The target was a surface antigen domain-containing protein from Hyphomicrobiales.

Target sequence: MTGRLTGGLVGDRSKSRAASETVSAAAAALYAAWQVDDLGRQLDDGDRRLAAEADFVALETGGAGIARDWHNPATGRHGQVTPGPAYAVNQYTCRDFVDAVVVDSRRETRRSTACRQPDGSWRPIS

Starting minibinder sequence: DSLEFLLRFLLKKLRSYFDEARVSFRRFGPSSDEESFRKFSESFVERVREEFKGLFKEHGADDPFKEQIDLYVEIFLHKLRNQ

Predicted complex (target, then binder):
Amino acid sequence: MTGRLTGGLVGDRSKSRAASETVSAAAAALYAAWQVDDLGRQLDDGDRRLAAEADFVALETGGAGIARDWHNPATGRHGQVTPGPAYAVNQYTCRDFVDAVVVDSRRETRRSTACRQPDGSWRPIS
Amino acid sequence: DSLEFLLRFLLKKLRSYFDEARVSFRRFGPSSDEESFRKFSESFVERVREEFKGLFKEHGADDPFKEQIDLYVEIFLHKLRNQ
């Protein structure tokens, strides 16, 4: 049963950076932002990893206004991320995005901004 | 650890300035022209830099956050201009 989302450090080779998870390096900052966010603290780690990967894909490849869904069958939680148009700020490409999460039959939304870093990751600003 | 706390405090303070500026801008309305927006933006940037200059000195944080704060301010102004 290696599909467990709590693995993190078990023989994984994300170098030595991402101690806790299977989150891609490109989504690591998005995952960290979920961990400290008020809405994110209502989620478990599996939820946060799925949400962060969905955020990354939406920011990197998603069309403005096109929602991307995620679903955690282990917890029954799910959500979606909708990116806005890309815009330039100084040397950075930035996008706004909205996360919607359903927790205990309540739909919560979070508005955020992230900017693409030279290493290809997206770093949330707010 | 204390740097992380300081950064969180600065970001909360900055968000408060953004909210204040957003209300002020809405009261003057979309009739503001490019010159008026430029003057507003320059005044806002100056205010933020002066306030944060004091906070940085008070808490010993200096260079690591300047670029991040400047980026936040530029993002805010971009959004305000394009509302």
């Amino acid at each position: 049963m290696t599909g467990r989302l709590t693995g993190g450090l078990v023989g994984d080779r994300s170098k030595s950076r991402a101690a806790s998870e299977t989150v891609s390096a490109a989504a690591a900052a998005l995952y960290a932002a979920w961990q400290v966010d008020d809405l994110g603290r209502q989620l478990d780690d599996g939820d946060r990893r799925l949400a962060a990967e969905a955020d990354f894909v939406a920011l990197e490849t998603g069309g403005a206004g096109i929602a991307r869904d995620w679903h955690n069958p282990a917890t029954g939680r799910h959500g979606q991320v909708t990116p806005g148009p890309a815009y330039a700020v100084n040397q950075y490409t930035c996008r706004d995005f909205v996360d919607a999460v359903v927790v205990d039959s309540r739909r919560e939304t979070r508005r955020s901004t992230a900017c693409r870093q030279p290493d290809g990751s997206w770093r949330p600003i707010s | 650890d204390s740097l992380e706390f300081l950064l969180r405090f600065l970001l909360k303070k900055l968000r408060s300035y953004f909210d204040e500026a957003r209300v002020s801008f809405r009261r003057f309305g979309p009739s503001s022209d490019e010159e008026s927006f430029r003057k507003f933006s320059e005044s806002f940037v100056e205010r933020v830099r002066e306030e944060f200059k004091g906070l940085f000195k008070e808490h010993g944080a200096d260079d690591p956050f300047k670029e991040q704060i400047d980026l936040y301010v530029e993002i805010f102004l971009h959004k305000l201009r394009n509302q």

All structures and binding effects described here came from computational prediction, not from experiment.

## Mutant 1

In the Phe5Val mutant, the binder's predicted hold on the target was about unchanged. Neither side chain made steady contact from this helix 1 position. The starting design remained the template, the best design so far.

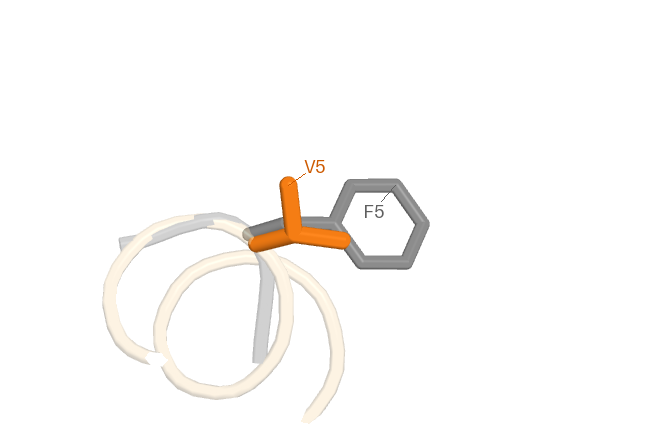
Phe5Val, with the old binder overlaid on the new pose (old side chain gray, new orange; target residues, blue in close-ups, are too distant to appear). The close-ups each come from a single predicted structure, whose polar contacts are dashed; the discussion ignores those that don't recur across predictions.

## Mutant 2

Tyr72Phe with Ile75Gln was expected to bind far more weakly than the template. On binder helix 3, Tyr72 had hydrogen-bonded to the backbone of target Ile125, and Ile75 had rested against target Val89, Cys94, Thr113, Cys115 and Ile125. No reliable pose emerged, perhaps because a hydroxyl was lost or a polar amide met that largely nonpolar patch.

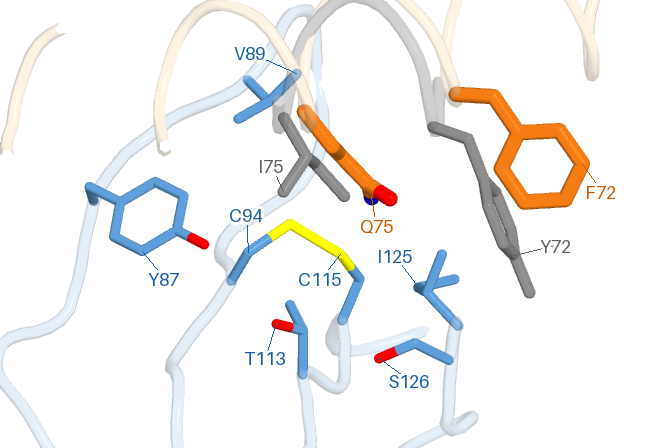
Ile75Gln and Tyr72Phe overlaid on the template pose, near target Val89, Cys115 and Ile125.

## Mutant 3

As a result of Arg8Tyr, Tyr72Trp, Glu74Lys and Lys79Glu, much predicted affinity was lost, and the binder could not be placed with confidence. Binder Lys79 had formed a salt bridge with target Asp96, which glutamate would probably repel. Removing binder Arg8 from near the like-charged target Arg41 did not rescue the combination.

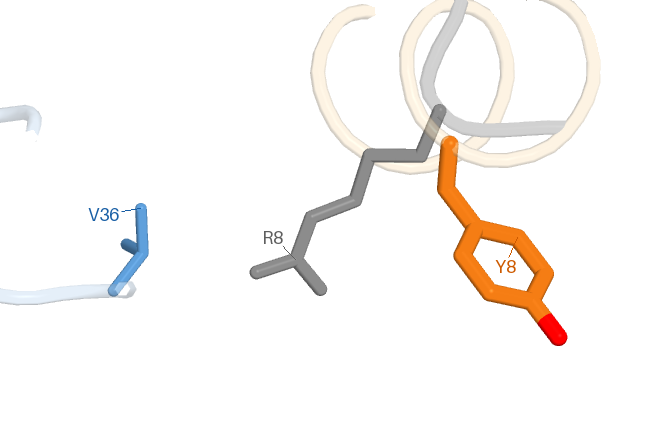
Arg8Tyr overlaid on the template pose, beside target Val36.

## Mutant 4

Against the template, Lys79Arg was predicted to make a poorer binder, with an uncertain pose. Arginine kept the positive charge, so pairing with target Asp96 may also depend on lysine's length and compact tip.

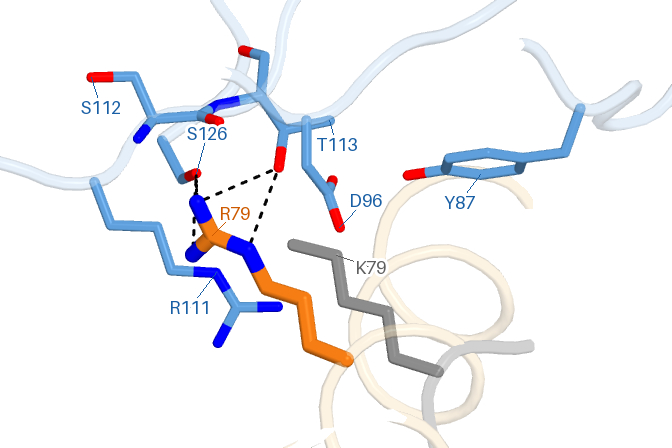
Lys79Arg near target Tyr87, Asp96 and Thr113.

## Mutant 5

With Ile75Val installed, the binder was computed to be superior. Valine kept target Val89 and Ile125 but gave up Cys94, Thr113 and Cys115, while binder Leu11 gained packing against target Ile125. The smaller hydrophobic side chain may have let the helices settle better. This became the template.

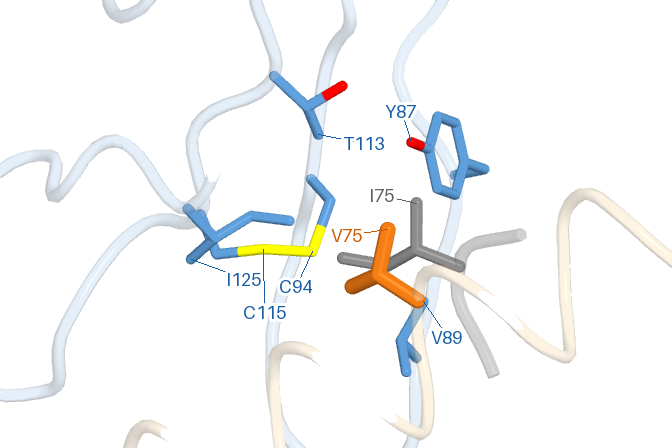
Ile75Val among target Val89, Cys94, Thr113, Cys115 and Ile125.

## Mutant 6

Ser2Ala left the modelled hold on the target essentially unchanged. Neither residue engaged the target steadily from the start of helix 1, and the substitution was dropped.

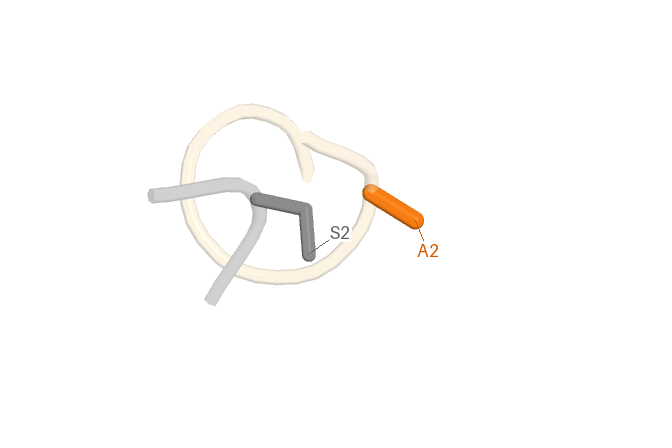
Ser2Ala, with the old binder overlaid on the new pose and no target residue nearby.

## Mutant 7

The Arg8Gln, Glu67Ala, Glu74Tyr and Lys79Glu mutant was expected to bind more weakly than the template. Its placement was unreliable. Binder Arg8 had leaned on target Val36, Glu67 had hydrogen-bonded to target Tyr92, and Lys79 had engaged target Asp96 and Thr113. The charge reversal at 79 was again a suspect, though not tested alone.

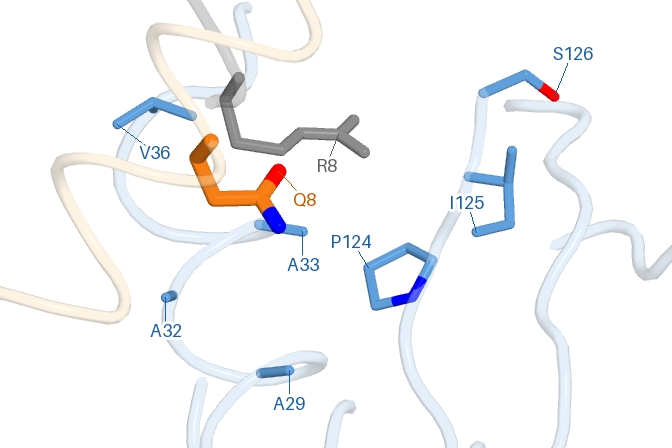
Arg8Gln near target Ala32, Ala33 and Val36.

## Mutant 8

Arg8Ala, Leu11Ala, Glu74Arg and Val75Gln together cost a great deal of predicted affinity, leaving no trustworthy pose. Binder Leu11 and Val75 had both covered target Ile125. Shortening one and making the other polar plausibly undid that hydrophobic contact.

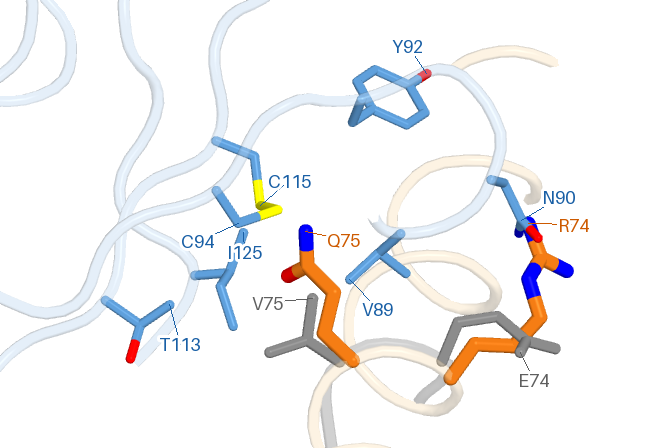
Val75Gln and Glu74Arg overlaid on the template pose, near target Val89, Asn90 and Ile125.

## Mutant 9

Glu4Pro, Glu67Lys, Gln68Ala and Tyr72Lys were predicted to leave the binder about level with the template, which was kept. The pose shifted, and binder positions 4, 67 and 68 lost their polar links to target Arg123, Tyr92 and Gln117, respectively. Binder Lys72 hydrogen-bonded to the backbone of target Ile125, possibly compensating.

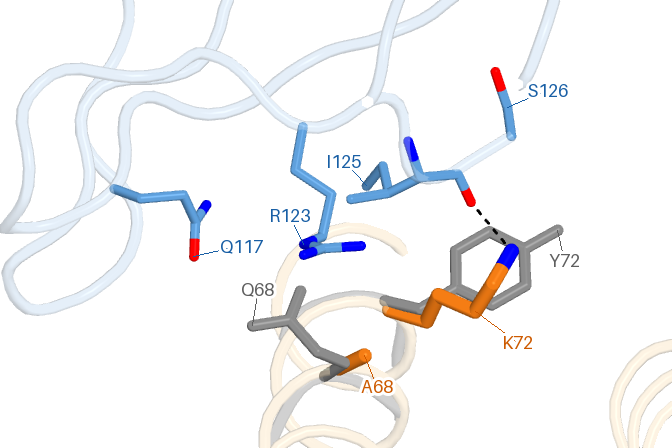
Tyr72Lys and Gln68Ala near target Gln117, Arg123 and Ile125.

## Mutant 10

With Phe5Tyr and Leu71Met installed, the binder was computed to be roughly equivalent. Binder Met71 kept target Tyr92 and Cys115 but lost Val89, and position 5 left target Val36. Another flexible hydrophobic residue thus seemed acceptable at 71, but the template stayed.

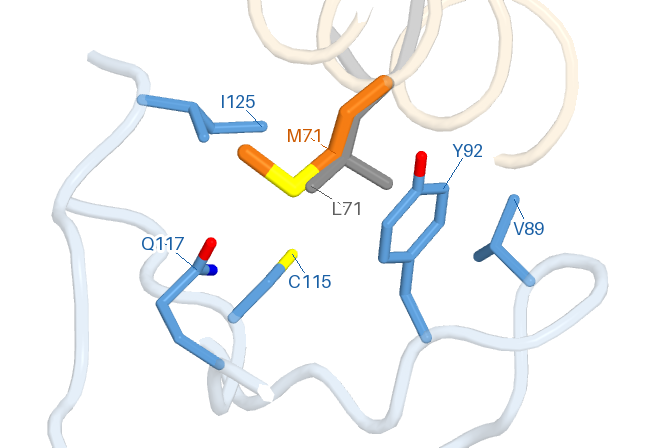
Leu71Met near target Val89, Tyr92 and Cys115.

## Mutant 11

In the Arg8Thr, Phe18Tyr, Tyr72Asp and Glu74Asp mutant, the predicted hold was stronger. The pose shifted, and binder Asp72 exchanged tyrosine's packing for hydrogen bonding to target Ser126. Binder Asp74 hydrogen-bonded to target Asn90, which glutamate had only grazed. Binder Thr8 made no steady contact, and Tyr18 merely brushed target Ser126. Short polar side chains may have suited these target loops, though no substitution could be credited alone. All four were carried forward.

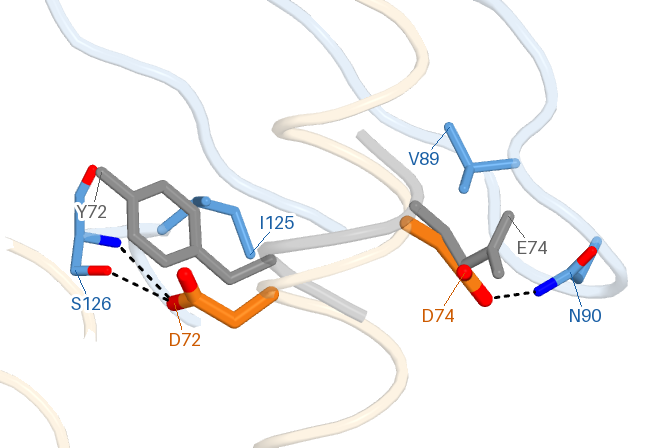
Tyr72Asp and Glu74Asp near target Asn90 and Ser126.

## Mutant 12

Lys12Arg with Asp72Ser was expected to bind more strongly than the template. Binder Arg12 reached target Val36, where lysine had had no steady partner. Binder Ser72 traded target Ser126 for Ile125, packing there and hydrogen-bonding to its backbone, as a hydroxyl donor can. In the shifted pose, binder Glu4 and Leu7 engaged target Arg123. Both substitutions entered the template.

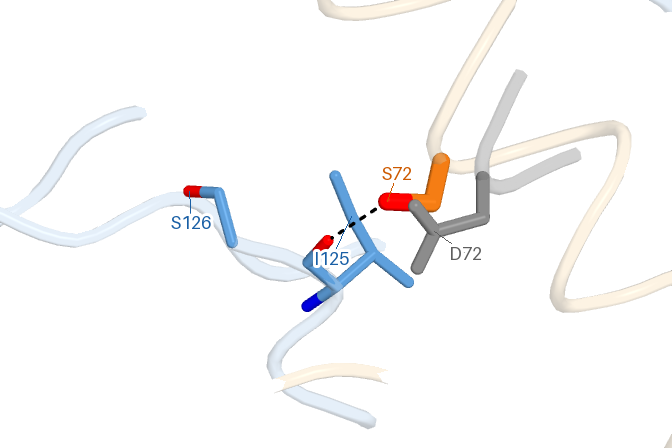
Asp72Ser beside target Ile125 and Ser126.

## Mutant 13

As a result of Glu4Arg, Leu7Ile, Arg12Lys and Glu67Asp, predicted affinity fell sharply. Binder Arg4 replaced a salt bridge to target Arg123 with a like charge, Ile7 scarcely reached that arginine, and the shorter Asp67 lost target Tyr92. A new salt bridge from binder Lys12 to target Asp38 apparently could not offset these losses.

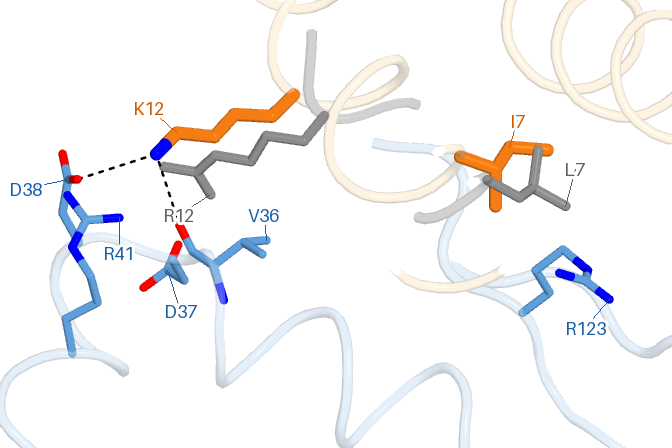
Arg12Lys and Leu7Ile near target Val36, Asp38 and Arg123.

## Mutant 14

Against the template, Ser36Gln with Phe65Ile was predicted to make a better binder. Neither position, on helices 2 and 3 respectively, touched the target steadily before or after. Binder helix 1 exchanged some contacts, with Thr8 gaining target Val36 and Leu11 moving from target Arg123 to Ile125, but these did not clearly explain the gain. This became the template.

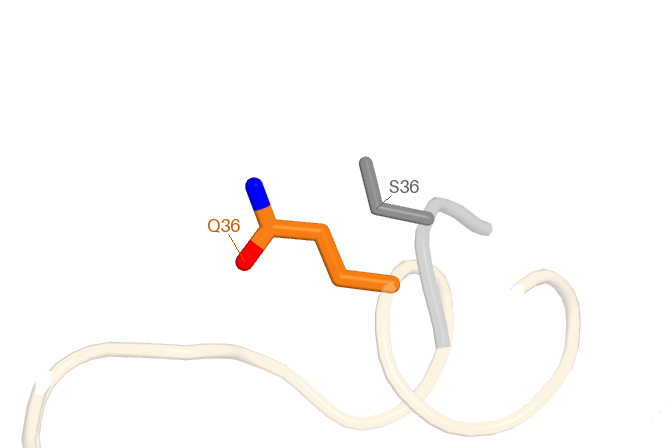
Ser36Gln, with no target residue close enough to draw.

## Mutant 15

With Gln68Phe installed, the binder was computed to be about equivalent. Binder Gln68 had hydrogen-bonded to target Tyr92 and Gln117. The ring kept target Arg123 and added Ile125, so packing perhaps balanced the lost polar contacts. Glutamine was retained.

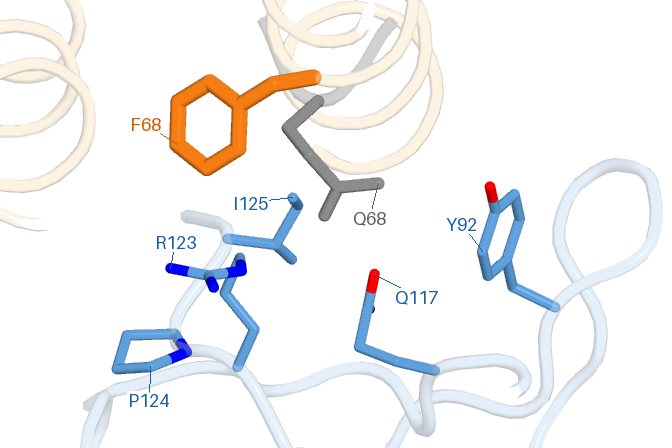
Gln68Phe among target Tyr92, Gln117, Arg123 and Ile125.

## Mutant 16

In the Arg12Phe and Gln68Leu mutant, the modelled hold was far weaker, although binder Phe12 lay against target Ala33, Val36 and Asp37. Binder Leu68 kept only target Arg123, and Glu67 lost its hydrogen bond to target Tyr92. Since alanine and phenylalanine had been tolerated at 68, losing glutamine's hydrogen bonds seemed an insufficient explanation. The ring at 12 may have contributed.

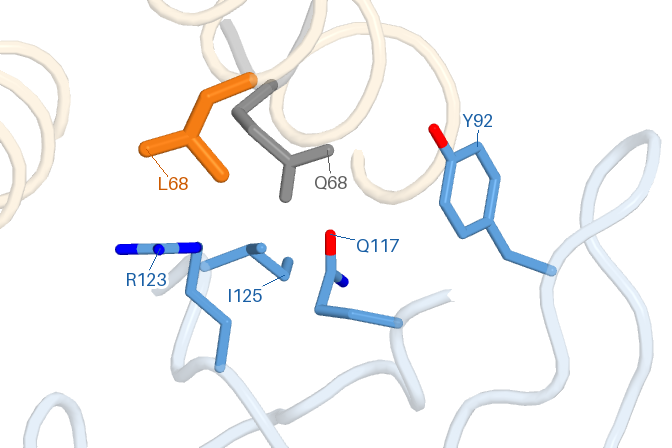
Gln68Leu near target Tyr92, Gln117 and Arg123.

## Mutant 17

The Glu4Gln, Phe5Leu, Arg12Trp and Leu71Arg mutant was expected to bind far more weakly than the template. Binder Arg71 hydrogen-bonded to target Tyr92 and Gln117 but abandoned Val89 and Cys115, while binder Glu67, Gln68 and Ser72 lost hydrogen bonds. Binder Leu5 only skimmed the target helix, Trp12 had no steady partner, and Gln4 hydrogen-bonded to target Arg123. A charge in the hydrophobic center was a plausible cause.

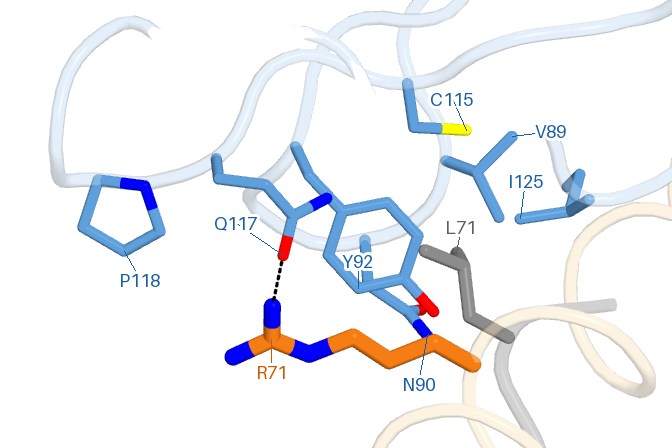
Leu71Arg near target Val89, Tyr92, Cys115 and Gln117.

## What the predictions favored

Mutant 14 was the best design, with a confidently modelled interface and far better predicted binding than the start. It carried Arg8Thr, Lys12Arg, Phe18Tyr, Ser36Gln, Phe65Ile, Tyr72Ser, Glu74Asp and Ile75Val.

Final sequence: DSLEFLLTFLLRKLRSYYDEARVSFRRFGPSSDEEQFRKFSESFVERVREEFKGLFKEHGADDPIKEQIDLSVDVFLHKLRNQ

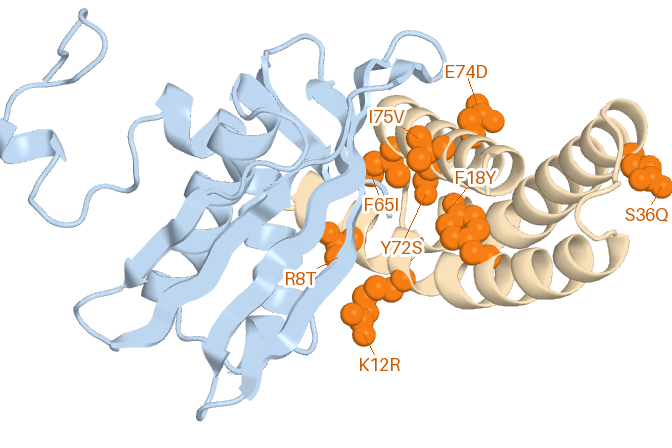
The final complex, with the target pale blue, the binder pale orange and substituted side chains as orange spheres.

The predictions favored a hydrophobic center on binder helix 3: leucine or methionine at 71 against target Tyr92 and Cys115, and the small Val75 against target Val89 and Ile125, with binder His78 alongside on target Tyr87. Around it, they favored short polar residues, with binder Ser72 at the target Ile125 backbone and Asp74 at target Asn90, plus lysine specifically at 79 for target Asp96. Binder Glu67 and Gln68 hydrogen-bonded around target Tyr92, but were replaceable in some settings.

On binder helix 1, the favored design laid Glu4, Phe5 and Thr8 along the target's Ala29 to Val36 stretch, Leu7 on target Arg123 and Leu11 on target Ile125.

Arginine at binder position 79 was disfavored on its own. Glutamate at 79, glutamine at 75, arginine at 4 or 71 and aromatic residues at 12 also looked best avoided, although each appeared only alongside other substitutions.